Our target is a glutathione peroxidase from Oxalobacteraceae.

Here is its sequence: MNDTQNRPPFPDRLSVDPRSPYYNAAIFEHDVGIKLNDKERFEVEEYCISEGWIKVPAGKALDRKGNPLMTKVKGTVEPFYR

And here is the starting binder, a nanobody, numbered straight along the chain: EVQLQASGGGFVQPGGSLRLSCAASGATFPVRAMGWFRQAPGKEREFVSAISWGIGNKHYYADSVKGRFTISRDNSKNTVYLQMNSLRAEDTATYYCAWATYRSPFEDFTYWGQGTQVTVSS

Here is the predicted structure of the unmutated complex.
């Protein structure tokens, strides 16, 4: 039996960055996705359901350290397990 | 400065399996796509596989490896993996890992590791 029923509930706010206080390793043991306004989105660094945003790259622009510049895109956020 | 360490190459019979690893140091967090490329003697370096960063990773494969190779990543270790199954002689090459600022395997792979040799021979 490989079916794991112990899938943690999604928090209000979640980050992929292990240094963030919003990182949650238990969630990332599962295959997860994110919808914004019913459309699946990728390259999402962080989301917040109550504030209604996802944090994604702002095009191809880089900061002075070579990392993508990020922007918040507003909408109805729905994380899900695949 | 980002440093990439690829490992896991070796000699394997056709039909066999190998697992490559590529660990990054000097990076502060995993907001980069990671990829694998390979180069056989006398041939140009070619794309093998890439994985996006972020919540809900997206996986990319060259047609020649789809169904046989699986890319994955562990952001807490800044490491990307390439599971190579059903290996064939034409998979023989030096395999290079790379990090990009962008998710696209067609753009801006900026940091390159030293290669690891994979030899598939009877």
């Amino acid at each position: 039996m490989n079916d794991t029923q112990n899938r943690p509930p999604f928090p209000d706010r979640l980050s992929v960055d292990p240094r963030s206080p919003y990182y949650n390793a238990a969630i990332f043991e599962h295959d997860v996705g994110i919808k914004l306004n019913d459309k699946e989105r990728f390259e999402v660094e962080e989301y917040c359901i109550s504030e209604g945003w996802i944090k994604v790259p702002a095009g191809k622009a880089l900061d002075r350290k070579g990392n993508p510049l990020m922007t918040k895109v507003k909408g109805t956020v729905e994380p899900f397990y695949r | 400065e980002v440093q990439l360490q690829a490992s896991g190459g070796g000699f394997v019979q056709p039909g066999g399996s190998l697992r490559l690893s590529c660990a990054a140091s000097g990076a502060t967090f995993p907001v980069r796509a990671m990829g694998w490329f390979r180069q056989a003697p006398g041939k140009e370096r070619e794309f093998v596989s890439a994985i996006s960063w972020g919540i809900g990773n997206k996986h990319y494969y060259a047609d020649s490896v789809k169904g046989r190779f699986t890319i994955s990543r562990d952001n807490s270790k800044n490491t990307v993996y390439l599971q190579m199954n059903s290996l064939r002689a034409e998979d023989t090459a030096t395999y290079y890992c790379a990090w990009a600022t962008y998710r696209s395997p067609f753009e801006d792979f900026t940091y390159w590791g030293q290669g690891t040799q994979v030899t598939v021979s009877s």

Every structure and binding outcome here is a computational prediction, and none comes from an assay.

We begin with G56V. The binder's Gly56, in CDR2, only grazes the target's Val32 and Phe42. Against the target, this variant is predicted to perform worse than the starting design, which remains our working design. The valine does pack against target Gly33, Ile34 and Phe42, but added contact isn't enough. Perhaps the loop needs glycine's small size or backbone freedom.

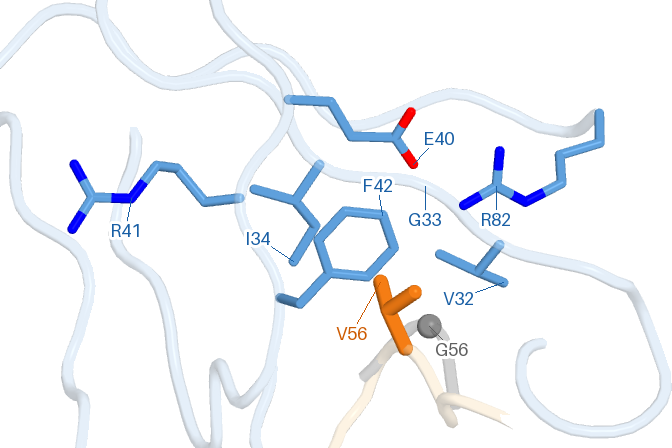
G56V near target Val32, Gly33, Ile34 and Phe42, with the old side chain gray, the new one orange and target residues blue. Each close-up shows one of several predicted models, with close polar atoms joined by dashes; only those that persist from model to model count as bonds in the text.

The next design combines W53A, T101G, Y102R and E107S. Trp53 lies against the target's Glu43, Glu45, Pro57 and Met70. In CDR3, Thr101 has no steady partner, Tyr102 leans on target Leu62, and Glu107 forms a salt bridge with target Lys60. The bottom line is poorer predicted binding, and no reliable pose emerges. Giving up aromatic packing and a charge pair together may be too much.

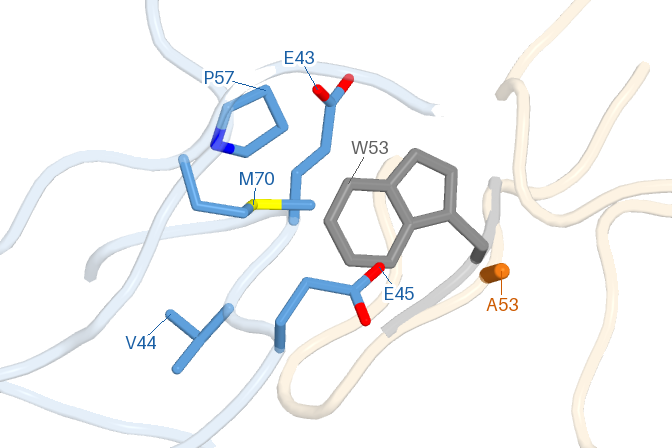
W53A, with target Glu43, Glu45, Pro57 and Met70.

Now take R32G, W53E, G54W and Y102D. Arg32, in CDR1, has no lasting contact, and Gly54 just brushes target Val16 and Val44, while Trp53 and Tyr102 pack as before. Of the two, the working design is the better predicted binder by far. The variant can't be placed with confidence. Crowding at position 54 or acid near the target's glutamates could be responsible, but we can't separate them.

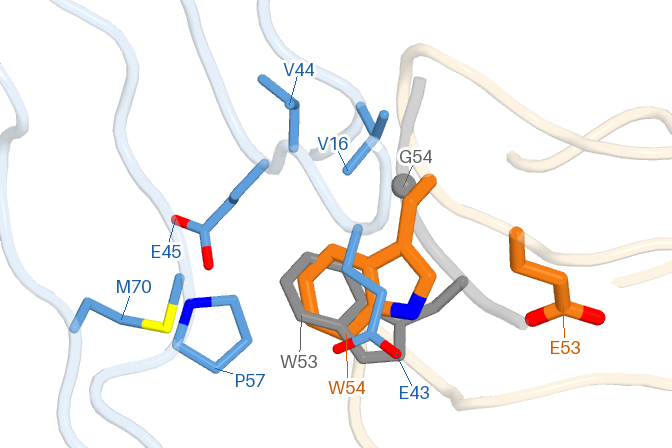
G54W and W53E, with target Val16, Glu43, Val44 and Glu45.

What about T28D, R32N, W53N and Y102D? These replace the same arginine and aromatic rings, along with Thr28 in CDR1, which has a backbone hydrogen bond to target Arg19. The variant is thought to be less able to bind, and its position is uncertain. Small polar groups may not make up for the lost packing, though no single substitution can be blamed.

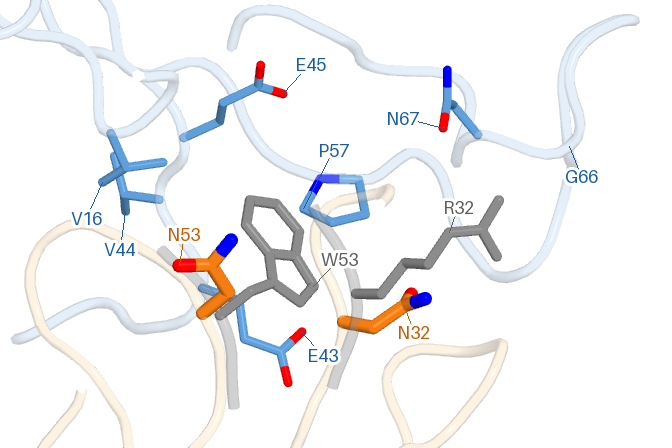
W53N and R32N, with target Glu43, Glu45, Pro57 and Asn67.

With G56R, we return to the glycine beside target Val32 and Phe42. By the model's reckoning, this is a weaker binder than the working design. It has no dependable pose to inspect, but arginine and valine both doing worse suggests that space matters here more than polarity.

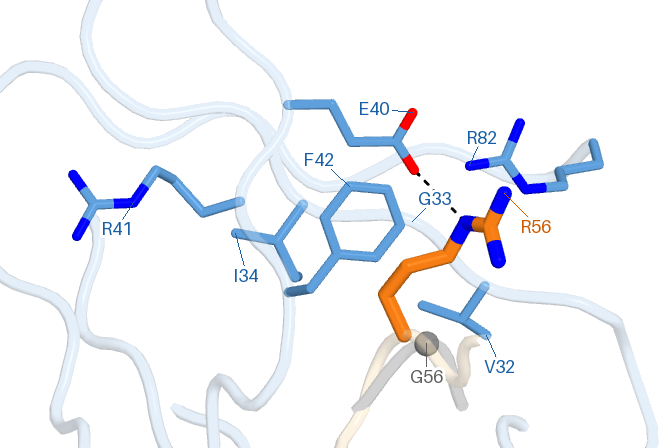
G56R, with target Val32, Gly33, Ile34 and Phe42.

Next come F29G, V31I, W53E and R103Y. Phe29 rests on target Arg19, Val31 has no regular contact, Trp53 covers the patch around target Glu45, and Arg103 skims target Glu43. Put simply, the binder is predicted to stick less tightly. Gly29 and Ile31 hold nothing, and Glu53 hardly reaches target Glu43. Yet Tyr103 takes over much of the tryptophan's patch and hydrogen-bonds to target Glu45, which also gains a salt bridge from binder Arg32. An acid at 53, beside target acids, may outweigh those gains.

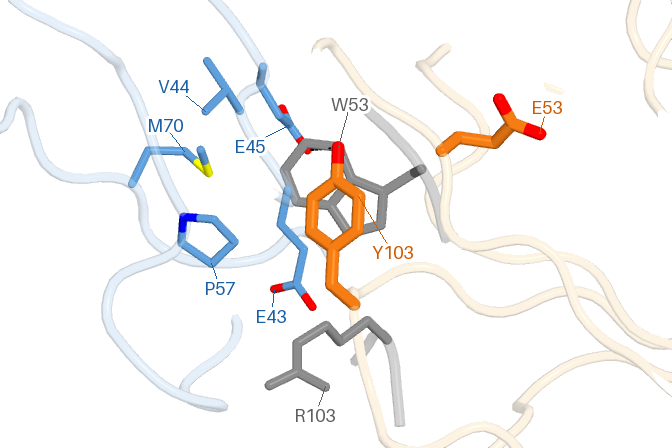
R103Y and W53E, with target Glu43, Glu45, Pro57 and Met70.

K58M changes a CDR2 lysine that lies against the target's Phe42. The variant is predicted to perform worse than the working design. Methionine keeps that packing, and the binder's His59 and Asn75 gain hydrogen bonds to target Asp31 and Val16 respectively. The contacts don't explain the loss, although the missing positive charge may matter.

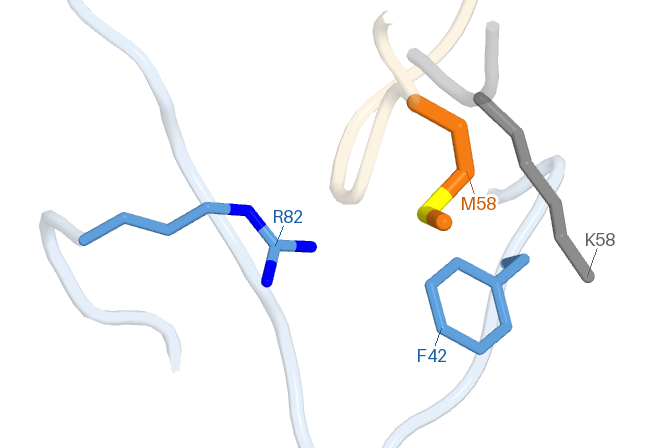
K58M, with target Phe42 and Arg82.

Now consider T28I, F29W, W53A and I55L. Thr28 and Phe29 contact target Arg19, and Trp53 sits over target Glu45. Ile55 nestles among the target's Leu14, Phe28, Ile34, Val44 and Tyr47, with a backbone hydrogen bond to that valine. The prediction comes down to poorer binding. In a shifted pose, Leu55 still fills the pocket and Trp29 finds target Val16, but Ile28 and Ala53 have no stable contacts. The cost may therefore lie outside the pocket.

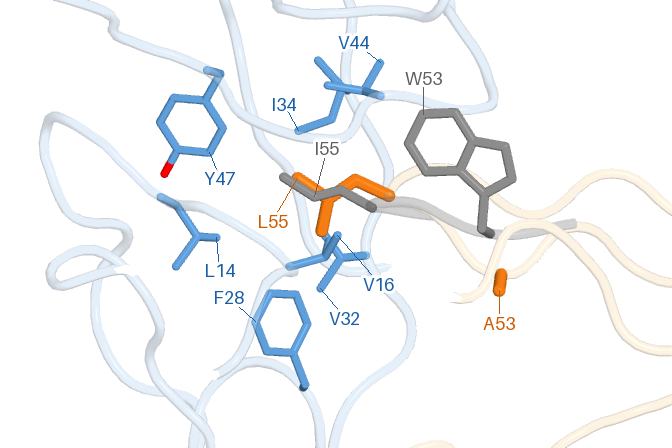
I55L and W53A, with target Leu14, Val16, Phe28, Ile34, Val44 and Tyr47.

S52Y enlarges a CDR2 serine that makes only glancing contact with target Glu43. Between this variant and the working design, the model favors the working design. Tyrosine engages that glutamate no better. The binder shifts, gaining backbone hydrogen bonds at Gly56, while Trp53 comes off target Glu45. The ring seems to disturb the fit without adding a hold of its own.

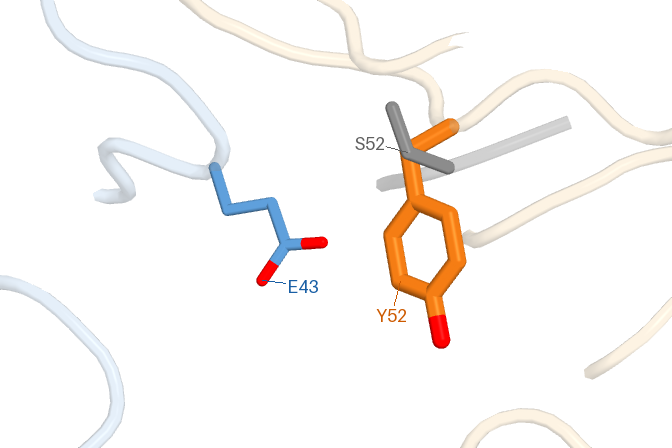
S52Y, with target Glu43.

Still working from the starting sequence, we have V31I, W53Y, K58R and Y102R. Val31 has no steady contact, while Trp53, Lys58 and Tyr102 lie on the target's Glu45 patch, Phe42 and Leu62 respectively. This variant is thought to be better able to bind, and it becomes the working design. Ile31 stays uninvolved, Tyr53 packs against target Val16 and Glu45, and Arg58 keeps target Phe42. Arg102 hydrogen-bonds to the backbone of target Lys60, and the unchanged Arg32 now pairs with target Glu45 and rests on Pro68. These polar links may help, though the credit belongs to the group.

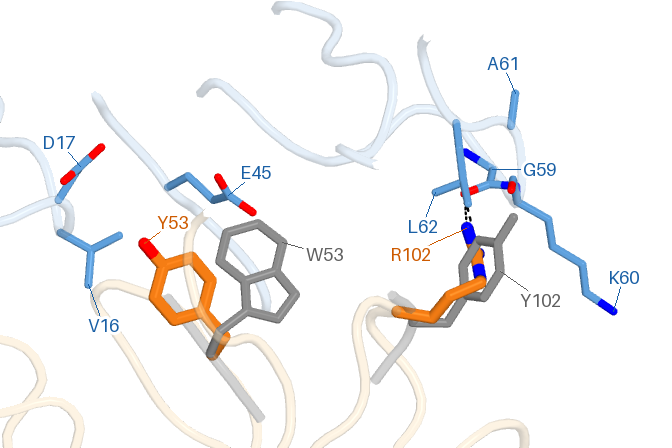
W53Y and Y102R, with target Val16, Glu45, Lys60 and Leu62.

On that background come R32L, G54E, R58D and R102G. The three arginines hold target Glu45, Phe42 and Lys60 respectively, and Gly54 lightly touches target Val16, Glu43 and Val44. The model reckons this a much weaker binder and finds no convincing pose. Removing positive charges while adding negative ones probably suits this acidic stretch of the target poorly.

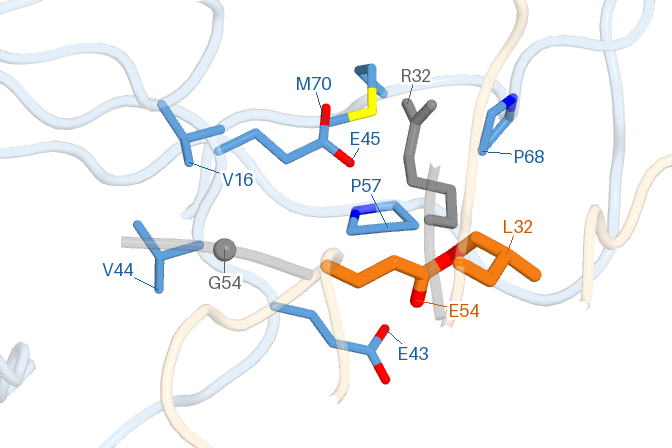
G54E and R32L, with the variant laid onto the earlier pose near target Glu43, Val44, Glu45 and Pro68.

G56L revisits the glycine, which now skirts the target's Val32, Gly33, Phe42 and Glu43. In plain terms, the binder is expected to stick far less tightly, and its placement is unresolved. Valine, arginine and leucine have all lost ground here, so the loop probably needs to lie close to the target with no side chain in the way.

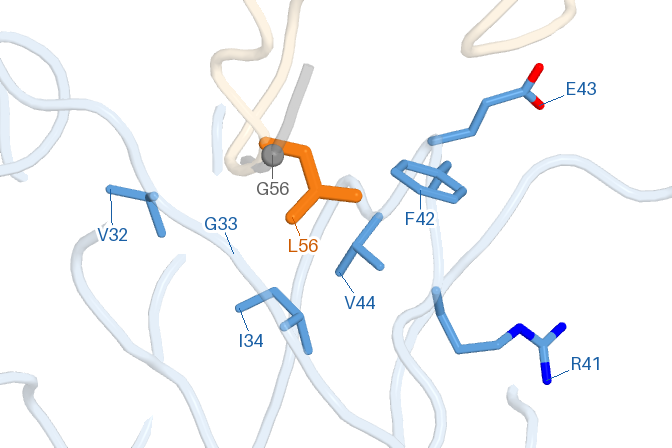
G56L, with target Val32, Gly33, Phe42 and Glu43.

Next are F29G, R58K, T101V and R103Y. Phe29 now only grazes target Arg19, Lys65 and Asn67, Arg58 lies on target Phe42, and Thr101 brushes target Gly66. Arg103 packs against target Pro57 and Glu43, forming a salt bridge with the latter. The variant is predicted to outperform the working design, so we carry it forward.

Gly29 makes no steady contact, Lys58 keeps target Phe42, and Val101 touches only lightly. Tyr103 spreads over target Glu43, Glu45 and Pro57 and hydrogen-bonds to Glu45. As the pose shifts, Tyr53 lets go, Pro30 meets target Val16, and Asn57 bonds to target Asp31 and the Val32 backbone. F29G and R103Y appeared earlier in a weaker design, so their neighbors seem to matter.

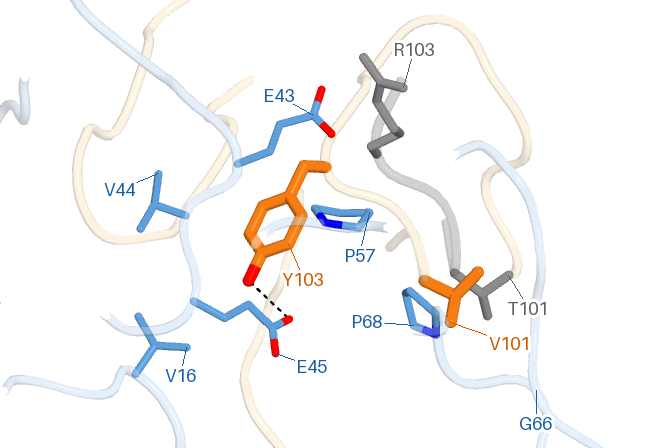
R103Y and T101V, with target Glu43, Glu45, Pro57, Gly66 and Pro68.

Now for T28N, I55L, V101D and R102V. Thr28 bonds to target Arg19, Ile55 fills the hydrophobic pocket, Val101 skims target Gly66, Asn67 and Pro68, and Arg102 holds target Lys60 and Leu62. The upshot is much poorer predicted binding, with no trustworthy pose. Leucine occupied the pocket before, so the CDR3 changes are plausible suspects, but nothing isolates them.

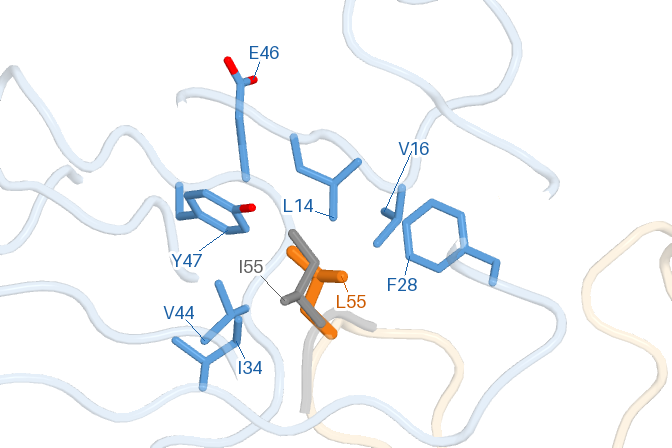
I55L, with target Leu14, Val16, Phe28, Ile34, Val44 and Tyr47.

V101G alone removes that valine's light contact with the target's Gly66 to Pro68 loop. Of the two, the working design is predicted to bind better. Gly101 has no steady partner, and the binder moves. Arg102 takes over the salt bridge to target Glu45 from Arg32, and Arg73 pairs with target Asp31, but Thr28 and Pro30 lose target Arg19 and Val16. Glycine may leave CDR3 too flexible to maintain the earlier arrangement.

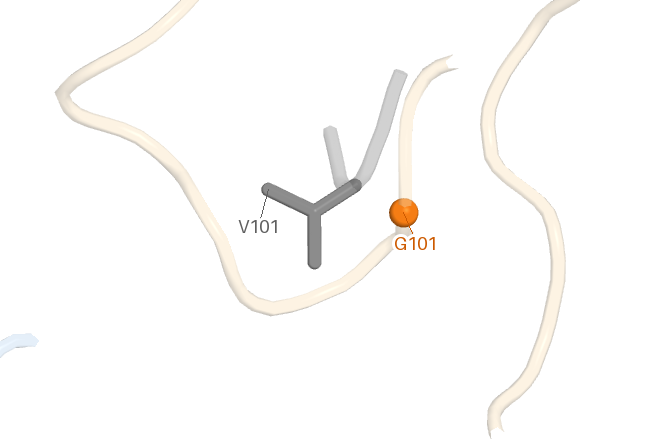
V101G, with the old binder laid onto the new pose and no target residue close enough to draw.

Y103R restores the original arginine, replacing the ring that covers target Glu43, Glu45 and Pro57. This is thought to leave the binder far less able to bind. The pose changes, Arg103 ends up near the like-charged target Arg19, and Thr28, Pro30 and Asn57 lose contacts. Arginine was tolerated here in earlier designs, so this background seems to have come to depend on tyrosine's flat ring and hydrogen bond.

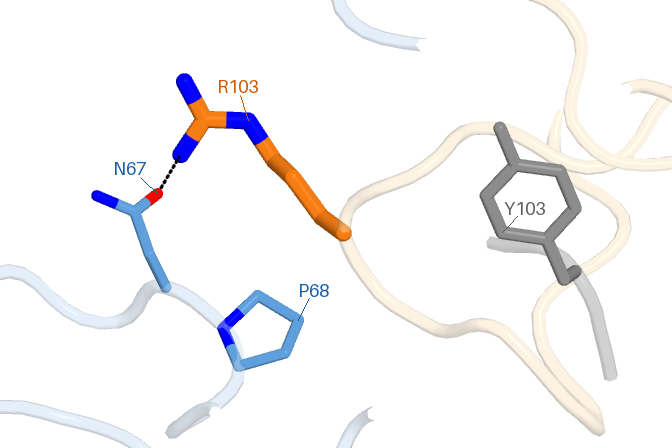
Y103R, with the old binder laid onto the new pose near target Asn67 and Pro68.

Y53A trims a CDR2 tyrosine that currently has no steady contact with the target. By the model's reckoning, the variant is the stronger binder, and it becomes the working design. Ala53 merely grazes target Val16, but Thr28 and Arg32 both gain contact with target Asn67, and framework Asn75 bonds to the target's Val16 backbone. Alanine here featured in weaker designs that lacked Tyr103. With that tyrosine covering the old tryptophan patch, a second ring may just be in the way.

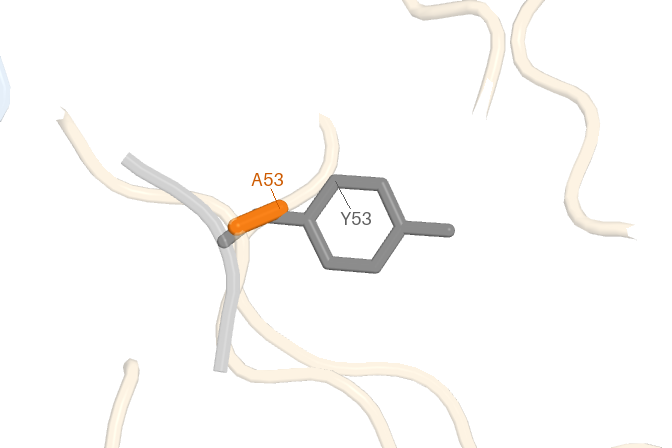
Y53A, with no target residue close enough to draw.

Then we have G29L, P30A, I55K and V101G. Gly29 brushes target Arg19 and Asn67, Pro30 rests on target Val16 and Asp17, Ile55 fills its pocket, and Val101 now packs against target Leu62. Put simply, the binder is predicted to stick far less tightly, and no clear pose is found. Burying lysine's charge among hydrophobic residues is a likely cost, although V101G has already hurt on its own.

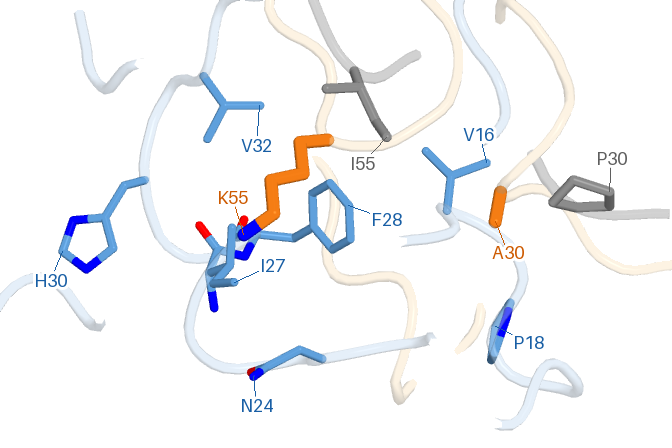
I55K and P30A, with the variant laid onto the earlier pose near target Val16, Pro18, Phe28 and Val32.

So the best design overall is the one that gained Y53A. Relative to the start, it carries F29G, V31I, W53A, T101V, Y102R and R103Y, with position 58 back to lysine. It is predicted to bind far better than the starting nanobody, with a confidently modelled interface.

Here is its sequence: EVQLQASGGGFVQPGGSLRLSCAASGATGPIRAMGWFRQAPGKEREFVSAISAGIGNKHYYADSVKGRFTISRDNSKNTVYLQMNSLRAEDTATYYCAWAVRYSPFEDFTYWGQGTQVTVSS

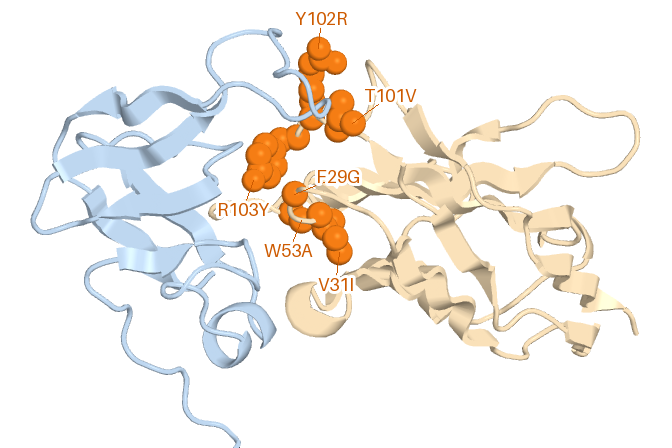
The final complex, with the target pale blue, the binder pale orange and side chains that differ from the start as orange spheres.

What does this target want? The predictions favor a hydrophobic anchor at binder position 55, with isoleucine among the target's Leu14, Val16, Phe28, Ile34, Val44 and Tyr47. Beside it, Gly56 and Asn57 hydrogen-bond to the backbone of target Val32, and position 58 offers a long, positive side chain to target Phe42.

Around target Glu43, Glu45 and Pro57, they favor tyrosine at 103, with a small residue at 53 once that tyrosine is present, and Arg32 pairing with target Glu45. The target's Lys60 and Leu62 are met by Val101, Arg102 and Glu107. At the edges, Thr28 bonds to target Arg19 and Asn67, Pro30 rests on target Val16, and framework Asn75 and Ser76 lie against target Tyr23.

The predictions argue against replacing Gly56, placing a bulky ring at 52, putting glycine at 101, or returning to arginine at 103 in this background. Less certainly, since these changes came in groups, they discourage acids at 53, 54 and 58, bulk at 54, and a charge in the pocket at 55.